# Nanobody replacements against a clan AA aspartic protease

A glutamate in one of the target's loops stands out at this site, surrounded by side chains from the starting nanobody. The target is a clan AA aspartic protease from the TACK group, possibly a single domain of the protein. All structures and outcomes here are model predictions, untested by experiment.

Target sequence: MVVAVRLKIKTADEKEITVPAIANTGFESDKPEIIIPREVARNLGLSPKKLSAEATIEEYRGAGGKKFKAYTLKSTAKAWVVTEDREVGPVDVVLTVVYGEKDVLLSDKAIDALNLVLLKPGAGIWKFFDEPPEKTRESIKP

Starting nanobody: QVQLVESGGGLVQAEGSLRLSCLVSGDIPGGYSIGWYRQAPGKQREFVARIGFIGRPKYADSVRGRFTISKDNSKKTLYLQMGSLQPEDTAVYYCRLKGNGVYWGQGTQVTVSS

Computed backbone of the complex, before any changes:
Amino acid sequence: MVVAVRLKIKTADEKEITVPAIANTGFESDKPEIIIPREVARNLGLSPKKLSAEATIEEYRGAGGKKFKAYTLKSTAKAWVVTEDREVGPVDVVLTVVYGEKDVLLSDKAIDALNLVLLKPGAGIWKFFDEPPEKTRESIKP
Amino acid sequence: QVQLVESGGGLVQAEGSLRLSCLVSGDIPGGYSIGWYRQAPGKQREFVARIGFIGRPKYADSVRGRFTISKDNSKKTLYLQMGSLQPEDTAVYYCRLKGNGVYWGQGTQVTVSS
């Protein structure tokens, strides 16, 4: 079990999607950053041509030595965490498209900026920073 | 649970090279990042390099181009190849793993003589 939250992402071009996003992945970054898979990028209108023109491209080696490309957009996106009772954000985020990735991943800086507190990450228990100590929330199903 | 053991430190002349190793043992939960930090006498511990969850290497500006981080998953070992060493690289170098928690090794001393 991991902490997953419903995340709204809006690009500089005003394209928008709401998707499950996973926190507590050991994903460290310098700025709030969100990794998105290829299909989420497509739904945000981030075609291969657009990524080639508007992103910095890097190659990585993943598990088993397979190479993956990552496209880090030069523009800044906006993100919100959406629950039944609250919408927390917007937060400025860096979007990185990773073709080999299956999930939307929040970096440690994005978790902090969205005011998420991971109480029992293995049990999927979390809250917002400004909520009382006794308040708890459960991970959504991704 | 997770244990990190550094090795490969020592005394080296300026412009020289060293290769640090960090052996990882124990259960490693899920995704993690792993890297190197260093602490010179009287200074705060500072970031040197890391390999993130998806294998993305990242370097501090002060070491970019001189240091190379890599890992060998079959040996459960993280490496830091340090080249063009200068006296200001003198520090205790620590291996750090971050997943659901943060783990540190005991450190290995690197001393660069002028």
């Amino acid at each position: 079990m991991v902490v997953a939250v419903r995340l709204k992402i809006k690009t500089a071009d005003e394209k928008e999607i709401t998707v499950p996003a996973i926190a507590n992945t050991g994903f460290e970054s310098d700025k709030p950053e969100i990794i998105i898979p290829r299909e989420v990028a497509r739904n945000l209108g981030l075609s291969p041509k657009k990524l080639s023109a508007e992103a910095t491209i890097e190659e990585y080696r993943g598990a088993g030595g397979k190479k993956f490309k990552a496209y880090t957009l030069k523009s800044t996106a906006k993100a919100w965490v959406v629950t039944e009772d609250r919408e927390v954000g917007p937060v400025d985020v860096v979007l990185t498209v990773v073709y080999g990735e299956k999930d939307v991943l929040l970096s440690d800086k994005a978790i902090d900026a969205l005011n998420l507190v991971l109480l029992k990450p293995g049990a999927g228990i979390w809250k917002f920073f400004d909520e009382p100590p006794e308040k708890t929330r459960e991970s959504i199903k991704p | 649970q997770v244990q990190l053991v550094e090795s490969g430190g020592g005394l080296v002349q300026a412009e020289g090279s060293l290769r640090l190793s960090c052996l990882v043992s124990g259960d490693i939960p899920g995704g993690y990042s792993i890297g190197w930090y260093r602490q010179a006498p009287g200074k705060q511990r500072e970031f040197v390099a890391r390999i993130g969850f998806i294998g993305r290497p990242k370097y501090a500006d002060s070491v970019r181009g001189r240091f190379t981080i890599s890992k060998d998953n079959s040996k459960k070992t993280l490496y830091l190849q340090m080249g063009s060493l200068q006296p200001e690289d003198t520090a205790v170098y620590y291996c750090r793993l971050k997943g659901n928690g943060v783990y540190w090794g005991q450190g290995t001393q690197v001393t660069v003589s002028s």

Numbering is sequential along each chain and follows no antibody scheme. The glutamate is target Glu28, met by binder Ser33, Arg50, Arg96 and Lys98. Nearby, binder Phe53 and Ile54 rest on hydrophobic side chains, while Arg56 and Lys58 pair with acidic ones. Each candidate is built on the best design so far, called the incumbent, and compared with it.

## 1. Pro57 to Leu

Binder Pro57, in CDR2, has no stable contact with the target. If it becomes Leu, the complex is predicted to form more readily.

Leu57 makes no stable contact either, though binder Phe53 now also rests on target Gly26. The effect may be indirect, with the loss of proline's backbone constraint letting CDR2 settle differently. This candidate becomes the incumbent.

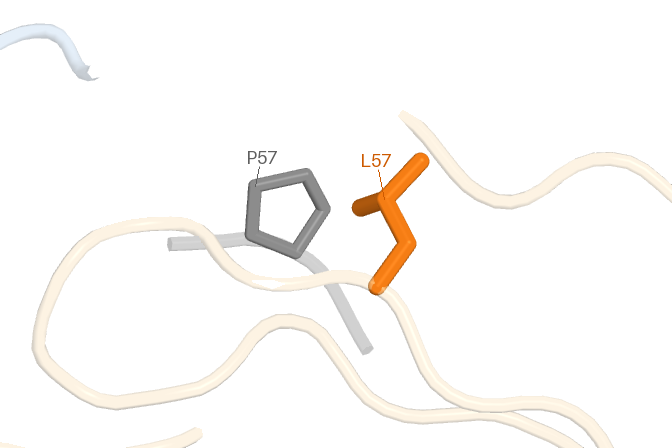
Pro57 to Leu, with the old side chain gray and the new one orange; target residues, blue in these close-ups, are too distant to appear here. Throughout, dashed lines are the polar contacts of just the one model drawn; the text goes by what most predictions agree on, which may be fewer bonds.

## 2. Ser33 to Leu

Binder Ser33, in CDR1, sits against target Glu28 and hydrogen-bonds to it, while its backbone bonds to that of target Gly26. What Leu does to predicted binding is weaken it greatly.

No reliable bound arrangement emerges. A bulky side chain without a hydroxyl probably suits this close, polar spot poorly. Ser33 stays.

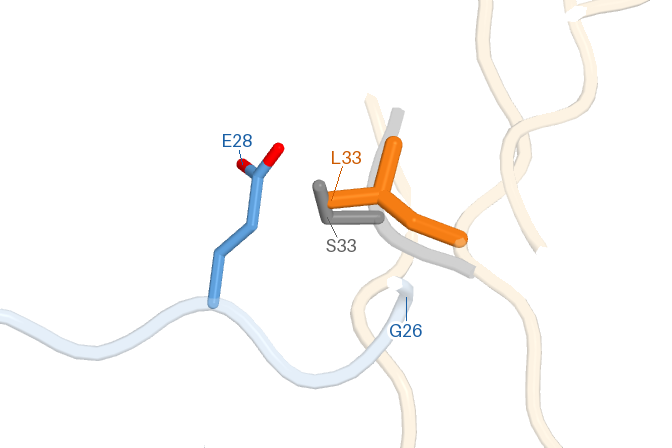
Ser33 to Leu, with target Gly26 and Glu28.

## 3. Ile54 to Val

Binder Ile54, in CDR2, lies against target Ile35 and Tyr60. Benchmarked against the incumbent, the Val variant ranks lower for predicted binding.

Val54 keeps Ile35 but loses Tyr60, and binder Phe53 leaves target Gly26. One carbon shorter, valine seems unable to span this hydrophobic patch. Ile54 stays.

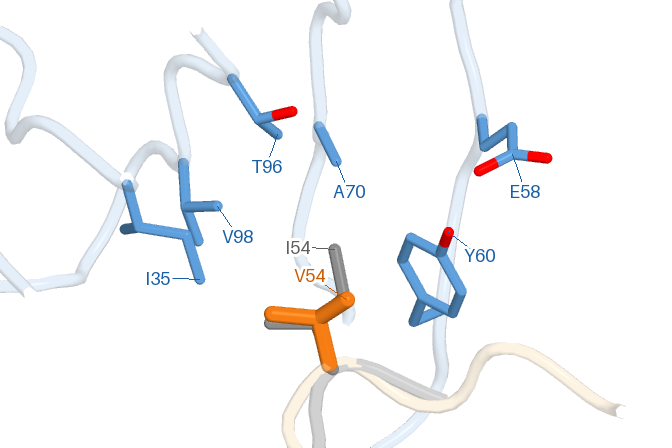
Ile54 to Val, with target residues including Ile35, Tyr60 and Val98.

## 4. Lys58 to Glu and Lys98 to Arg

Binder Lys58, in CDR2, forms a salt bridge with target Asp30, and Lys98, in CDR3, bridges to target Glu28 and Asp108. Once both replacements are introduced, the modelled interaction weakens.

Arg98 keeps those bridges and adds a hydrogen bond to the backbone of target Thr25. Glu58, however, puts negative charge beside Asp30. Elsewhere, binder Ile54 gains target Phe68, and binder Arg56 loses its bridge to target Glu58. Repulsion at Asp30 is a plausible cause, though the replacements are not separated. Neither is kept.

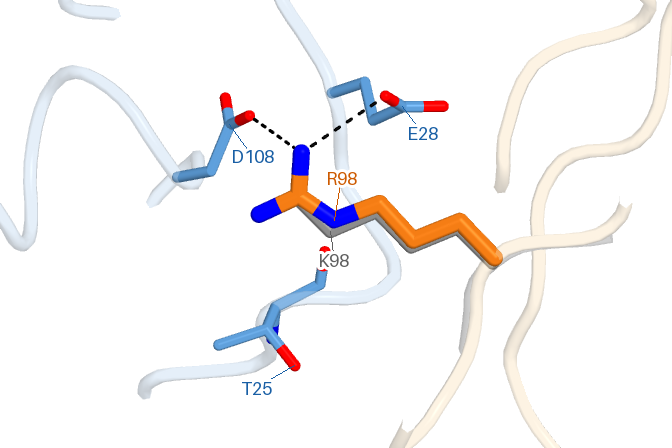
Lys98 to Arg, with target Thr25, Glu28 and Asp108.

## 5. Tyr32 to His and Phe53 to Tyr

Binder Tyr32, in CDR1, only grazes target Gly26, while Phe53, in CDR2, rests on Gly26, Phe27 and Leu105. With His32 and Tyr53 on the binder, predicted binding is up against the incumbent.

His32 is just as peripheral as its predecessor. Tyr53 keeps Phe27 and Leu105, trades Gly26 for Ile35, and hydrogen-bonds to target Glu101. A hydroxyl could suit a hydrophobic patch with an acidic rim, but the gain belongs to the pair. Both enter the incumbent.

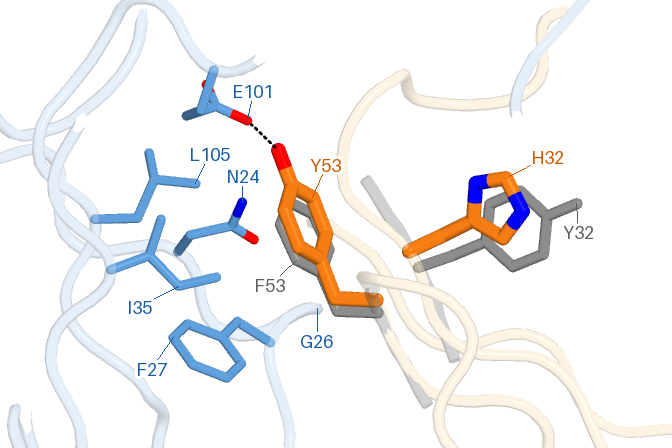
Phe53 to Tyr and Tyr32 to His, with target residues including Gly26, Phe27, Ile35, Glu101 and Leu105.

## 6. Arg56 to Ser

Binder Arg56, in CDR2, forms salt bridges with target Glu33 and Glu58, lies against Tyr60, and hydrogen-bonds to Thr72 and Thr96. Consider Ser here, which is predicted to worsen binding sharply.

The variant has no dependable docked position. Serine is short and uncharged, so it presumably cannot sustain this network across the target's strands. Arg56 stays.

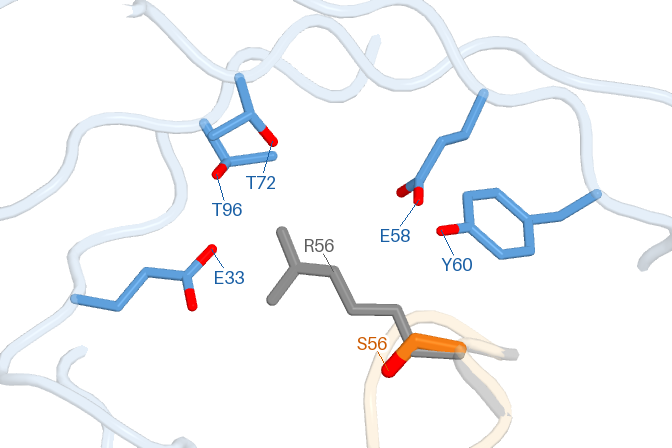
Arg56 to Ser, laid onto the earlier design's pose, with target Glu33, Glu58, Tyr60, Thr72 and Thr96.

## 7. Lys58 to His

Binder Lys58 pairs with target Asp30. If it becomes His, the complex is expected to form less readily.

His58 only brushes Asp30. Binder Ser33 also loses its backbone bond to target Gly26, and binder Ile54 loses target Val98. Shorter and mostly neutral, histidine is probably a poor partner for the aspartate. Lys58 stays.

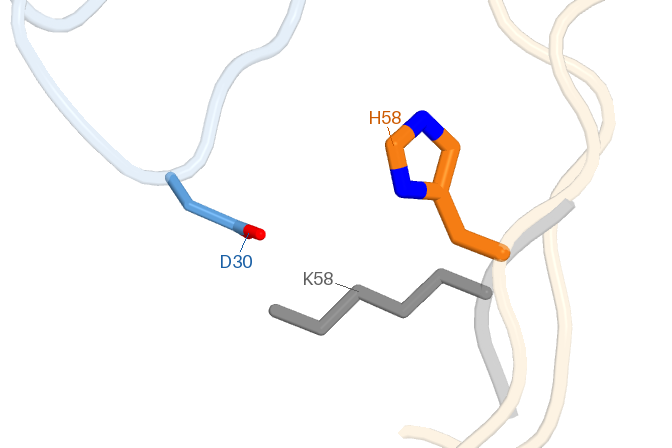
Lys58 to His, with target Asp30.

## 8. Ile54 to Phe and Arg56 to Lys

Binder Ile54 touches target Tyr60 and Val98, and Arg56 holds its network around target Glu33 and Glu58. What these replacements do to modelled binding is weaken it substantially.

Phe54 adds target Phe27 and Ile35 to its contacts. Lys56 keeps Glu58 and Tyr60 but loses Glu33 and the threonines. The extra packing may fail to offset the lost polar bonds, or the ring may itself fit badly. Both are dropped.

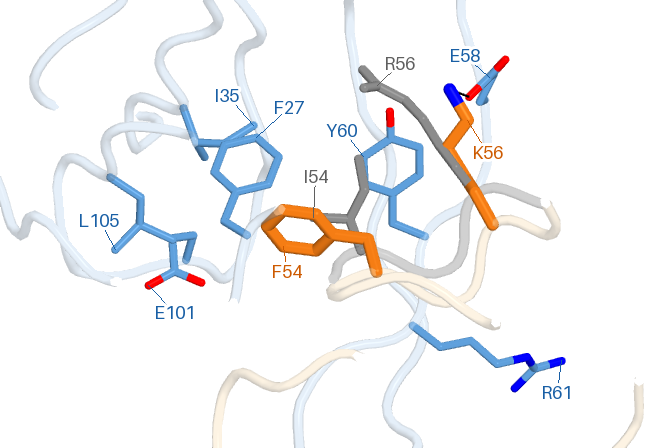
Ile54 to Phe and Arg56 to Lys, with target residues including Phe27, Ile35, Glu58 and Tyr60.

## 9. Gly31 to Ile

Binder Gly31, in CDR1, makes only glancing contact with target Asn24 and Gly26. Benchmarked against the incumbent, the Ile variant ranks far higher for predicted binding.

Ile31 nestles against target Asn24, Gly26, Phe27 and Leu105, probably filling space that glycine leaves empty. Binder Arg50 moves its salt bridge from target Glu28 to Asp30, Lys98 loses its bridge to Glu28, and Ile54 leaves target Val98. The newly buried surface appears to outweigh these losses. This candidate becomes the incumbent.

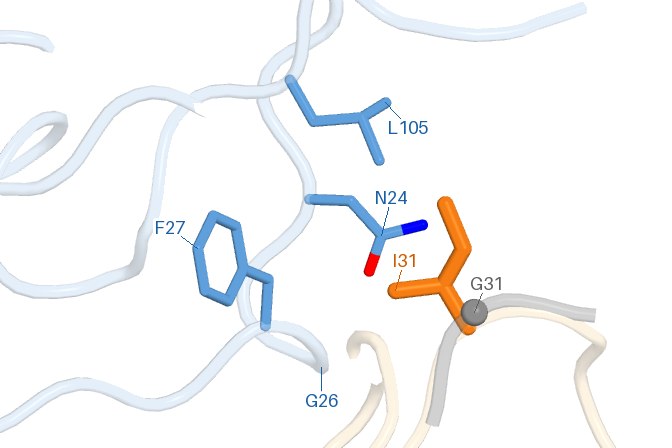
Gly31 to Ile, with target Asn24, Gly26, Phe27 and Leu105.

## 10. His32 to Tyr and Val102 to Glu

Binder His32 skims target Gly26, and Val102, in CDR3, has no lasting target contact. Once both replacements are introduced, the predicted interaction persists about unaltered.

Tyr32 and Glu102 remain similarly uninvolved, although binder Lys98 gains a hydrogen bond to target Thr25. Both positions seem tolerant. This hints that Tyr53 matters more than His32 in candidate 5, without proving it. The incumbent stands.

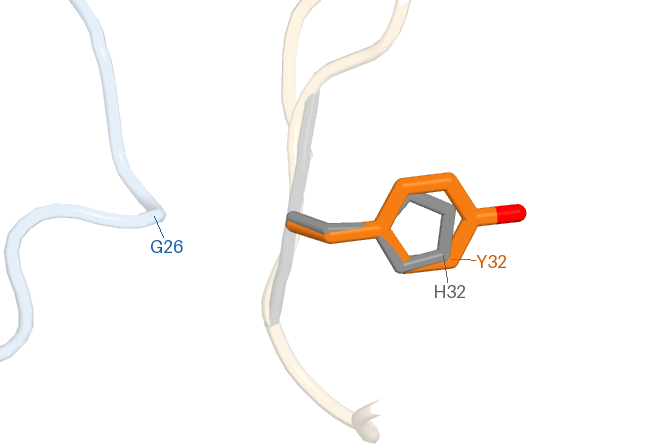
His32 to Tyr, with target Gly26.

## 11. Ile54 to Val

In the present incumbent, binder Ile54 lies against target Tyr60 and Phe68. With Val54 on the binder, predicted binding is down steeply.

Val54 holds only Tyr60, and binder Asn100, in CDR3, loses target Pro121. As in candidate 3, the shorter side chain seems to leave part of the patch uncovered. Ile54 stays.

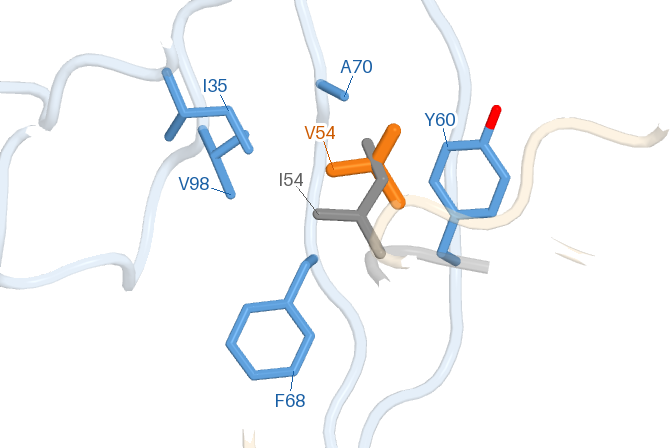
Ile54 to Val, with target residues including Tyr60 and Phe68.

## 12. Arg56 to Lys

Binder Arg56 still engages target Glu33, Glu58, Tyr60, Thr72 and Thr96. Consider Lys alone, which tends to worsen modelled binding.

Lys56 merely grazes Tyr60, and binder Asn100 loses target Pro121. Positive charge appears insufficient: arginine's broad guanidinium group can bond in several directions at once, which lysine's amine cannot match. Arg56 stays.

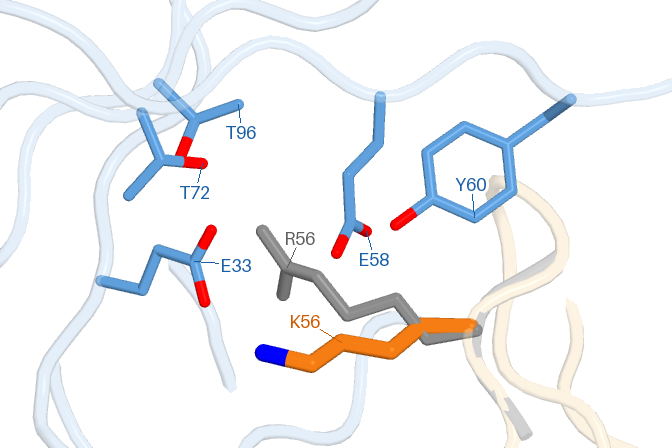
Arg56 to Lys, with target Glu33, Glu58, Tyr60, Thr72 and Thr96.

## 13. Ser33 to Lys and Lys58 to Arg

Binder Ser33 bonds to target Gly26 and Glu28, and Lys58 pairs with target Asp30. If both are replaced, the complex is predicted to form far less readily.

The model finds no trustworthy placement. Since Leu33 has the same effect, crowding at position 33 is a reasonable suspect, even with a charge that complements Glu28. The part played by Arg58 is unknown. Neither is kept.

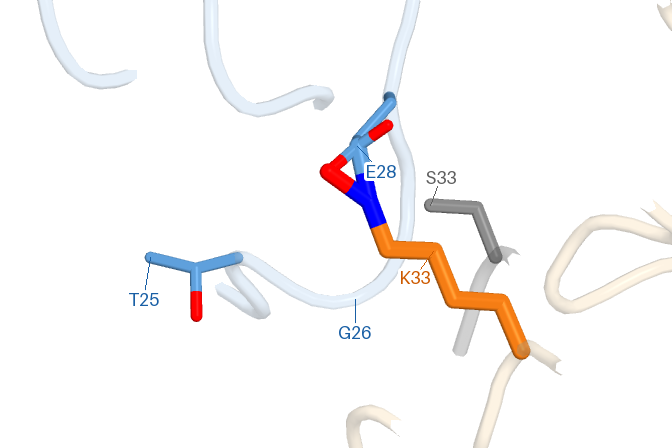
Ser33 to Lys, with target Thr25, Gly26 and Glu28.

## 14. Ile31 to Leu and Tyr53 to Phe

Binder Ile31 covers target Asn24, Gly26, Phe27 and Leu105. Binder Tyr53 touches Phe27, Ile35 and Leu105 and bonds to Glu101. What the two replacements do to predicted binding is weaken it.

Leu31 keeps the same partners, while Phe53 loses Phe27 and Glu101. Binder Arg50 and Lys98 regain bridges to target Glu28, and Arg56 gains a hydrogen bond to target Tyr60. The missing hydroxyl may explain the decline, but leucine's different shape could contribute. Both are dropped.

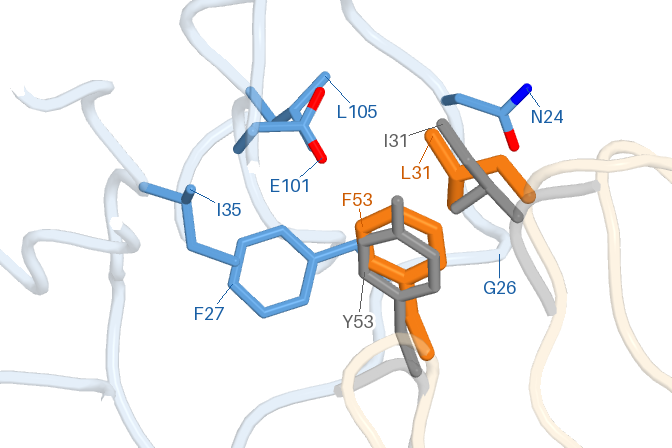
Ile31 to Leu and Tyr53 to Phe, with target Asn24, Gly26, Phe27, Ile35, Glu101 and Leu105.

## 15. Ile54 to Arg and Arg96 to Pro

Binder Ile54 rests on target Tyr60 and Phe68, and Arg96, in CDR3, bridges to target Glu28. Benchmarked against the incumbent, the double variant ranks far lower for predicted binding.

The binder shifts. Arg54 reaches target Glu33, Glu58 and Thr72, partners of Arg56 in the incumbent, while Pro96 makes no steady contact. Binder Ile31 leaves target Asn24 and Gly26, binder Ile28 and His32 meet target Ala63, and Arg50 returns from Asp30 to Glu28. Either replacement could be responsible for the disruption, and neither is kept.

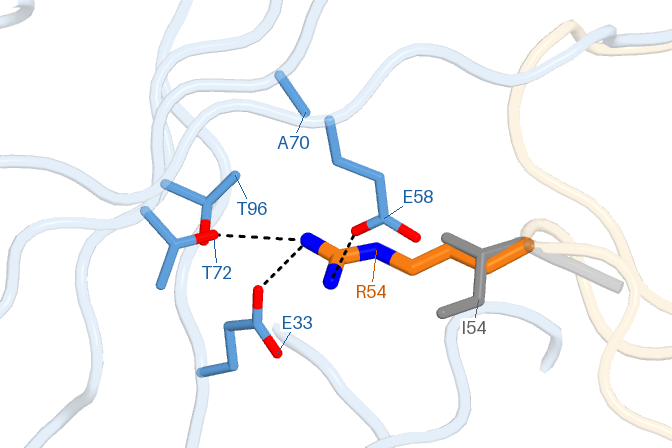
Ile54 to Arg, with the old binder laid onto the new pose, beside target Glu33, Glu58, Ala70, Thr72 and Thr96.

## 16. Arg56 to Ala

Binder Arg56 links the target's Glu33, Glu58, Thr72 and Thr96 while lying against Tyr60. Once Ala is introduced, the computed interaction weakens greatly.

Ala56 retains only Tyr60, and binder Asn100 loses target Pro121. Packing on the ring apparently cannot substitute for the polar network. Arg56 stays.

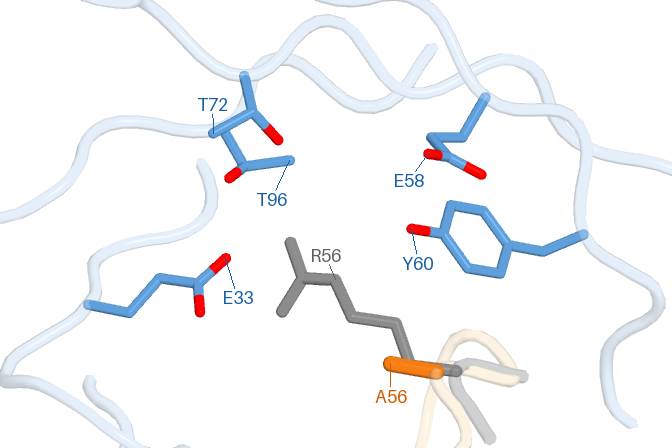
Arg56 to Ala, with target Glu33, Glu58, Tyr60, Thr72 and Thr96.

## 17. Gly55 to Val

Binder Gly55, in CDR2, lightly touches target Tyr60. With Val55 on the binder, predicted binding is far down against the incumbent.

Val55 presses on Tyr60, but binder Ile54 loses that ring and Asn100 loses target Pro121. Valine may displace its neighbor or strain a turn that needs glycine's backbone freedom. Gly55 stays.

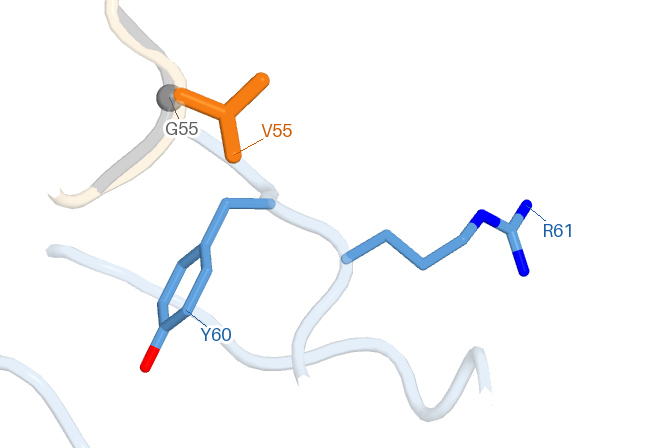
Gly55 to Val, with target Tyr60 and Arg61.

## 18. Arg56 to Tyr

Binder Arg56 contacts target Tyr60 and the surrounding glutamates and threonines. Consider Tyr, which is expected to worsen binding severely.

No convincing bound arrangement is found. Tyrosine offers size and a hydroxyl, but probably lacks the charge and bonding geometry this spot needs. Arg56 stays.

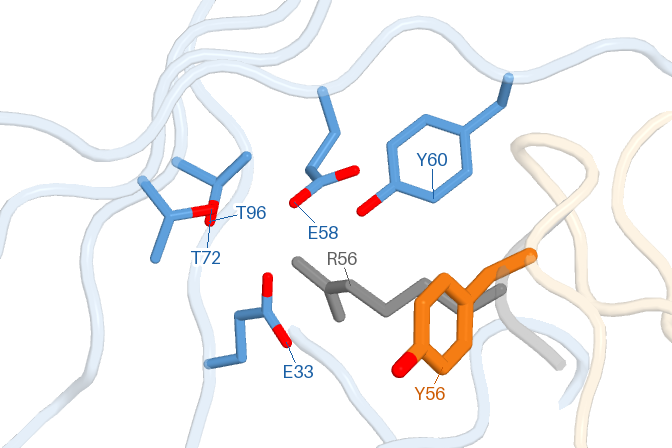
Arg56 to Tyr, with target Glu33, Glu58, Tyr60, Thr72 and Thr96.

## The best design

Candidate 9 is the best overall, carrying Gly31 to Ile, Tyr32 to His, Phe53 to Tyr and Pro57 to Leu. Its predicted binding is far better than that of the starting nanobody, and its interface is modelled with confidence.

Final nanobody: QVQLVESGGGLVQAEGSLRLSCLVSGDIPGIHSIGWYRQAPGKQREFVARIGYIGRLKYADSVRGRFTISKDNSKKTLYLQMGSLQPEDTAVYYCRLKGNGVYWGQGTQVTVSS

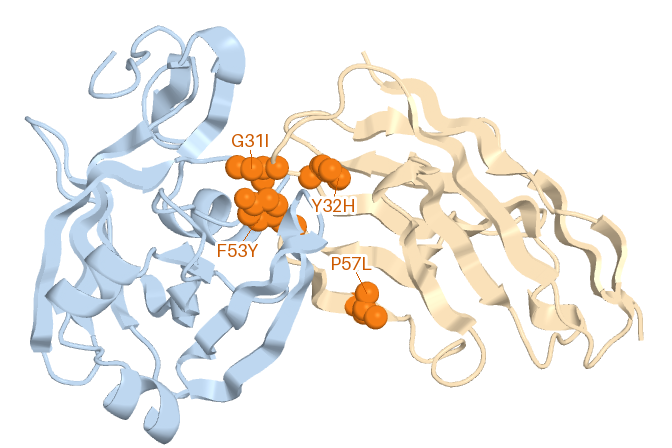
The final complex, with the target pale blue, the binder pale orange and the side chains that differ from the start as orange spheres.

## What this target wants

The predictions favor hydrophobic coverage of target Phe27 and Leu105, by Ile at binder position 31 and an aromatic ring at 53. Tyr, which also reaches target Glu101, appears preferable there, though it is never tested alone. Ile at 54 suits target Tyr60 and Phe68, with Gly beside it at 55. Leu is favored over Pro at 57 despite making no steady contact, while 32 and 102 appear permissive.

Among polar contacts, the predictions favor Arg at binder position 56 for target Glu33, Glu58, Thr72 and Thr96, a small Ser at 33 for Gly26 and Glu28, and Lys at 58 for Asp30. Binder Arg50 and Arg96 supply further salt bridges, and the backbone of Gly99 and Asn100 bonds to the target's loop around Thr25, though these roles are not tested in isolation.

The predictions argue against bulk at binder positions 33 and 55, shortening Ile54, giving up the positive charge at 58, and every substitute tried for Arg56, even Lys. Added contacts appear to help when they fill empty space and leave the Ser33 and Arg56 interactions in place.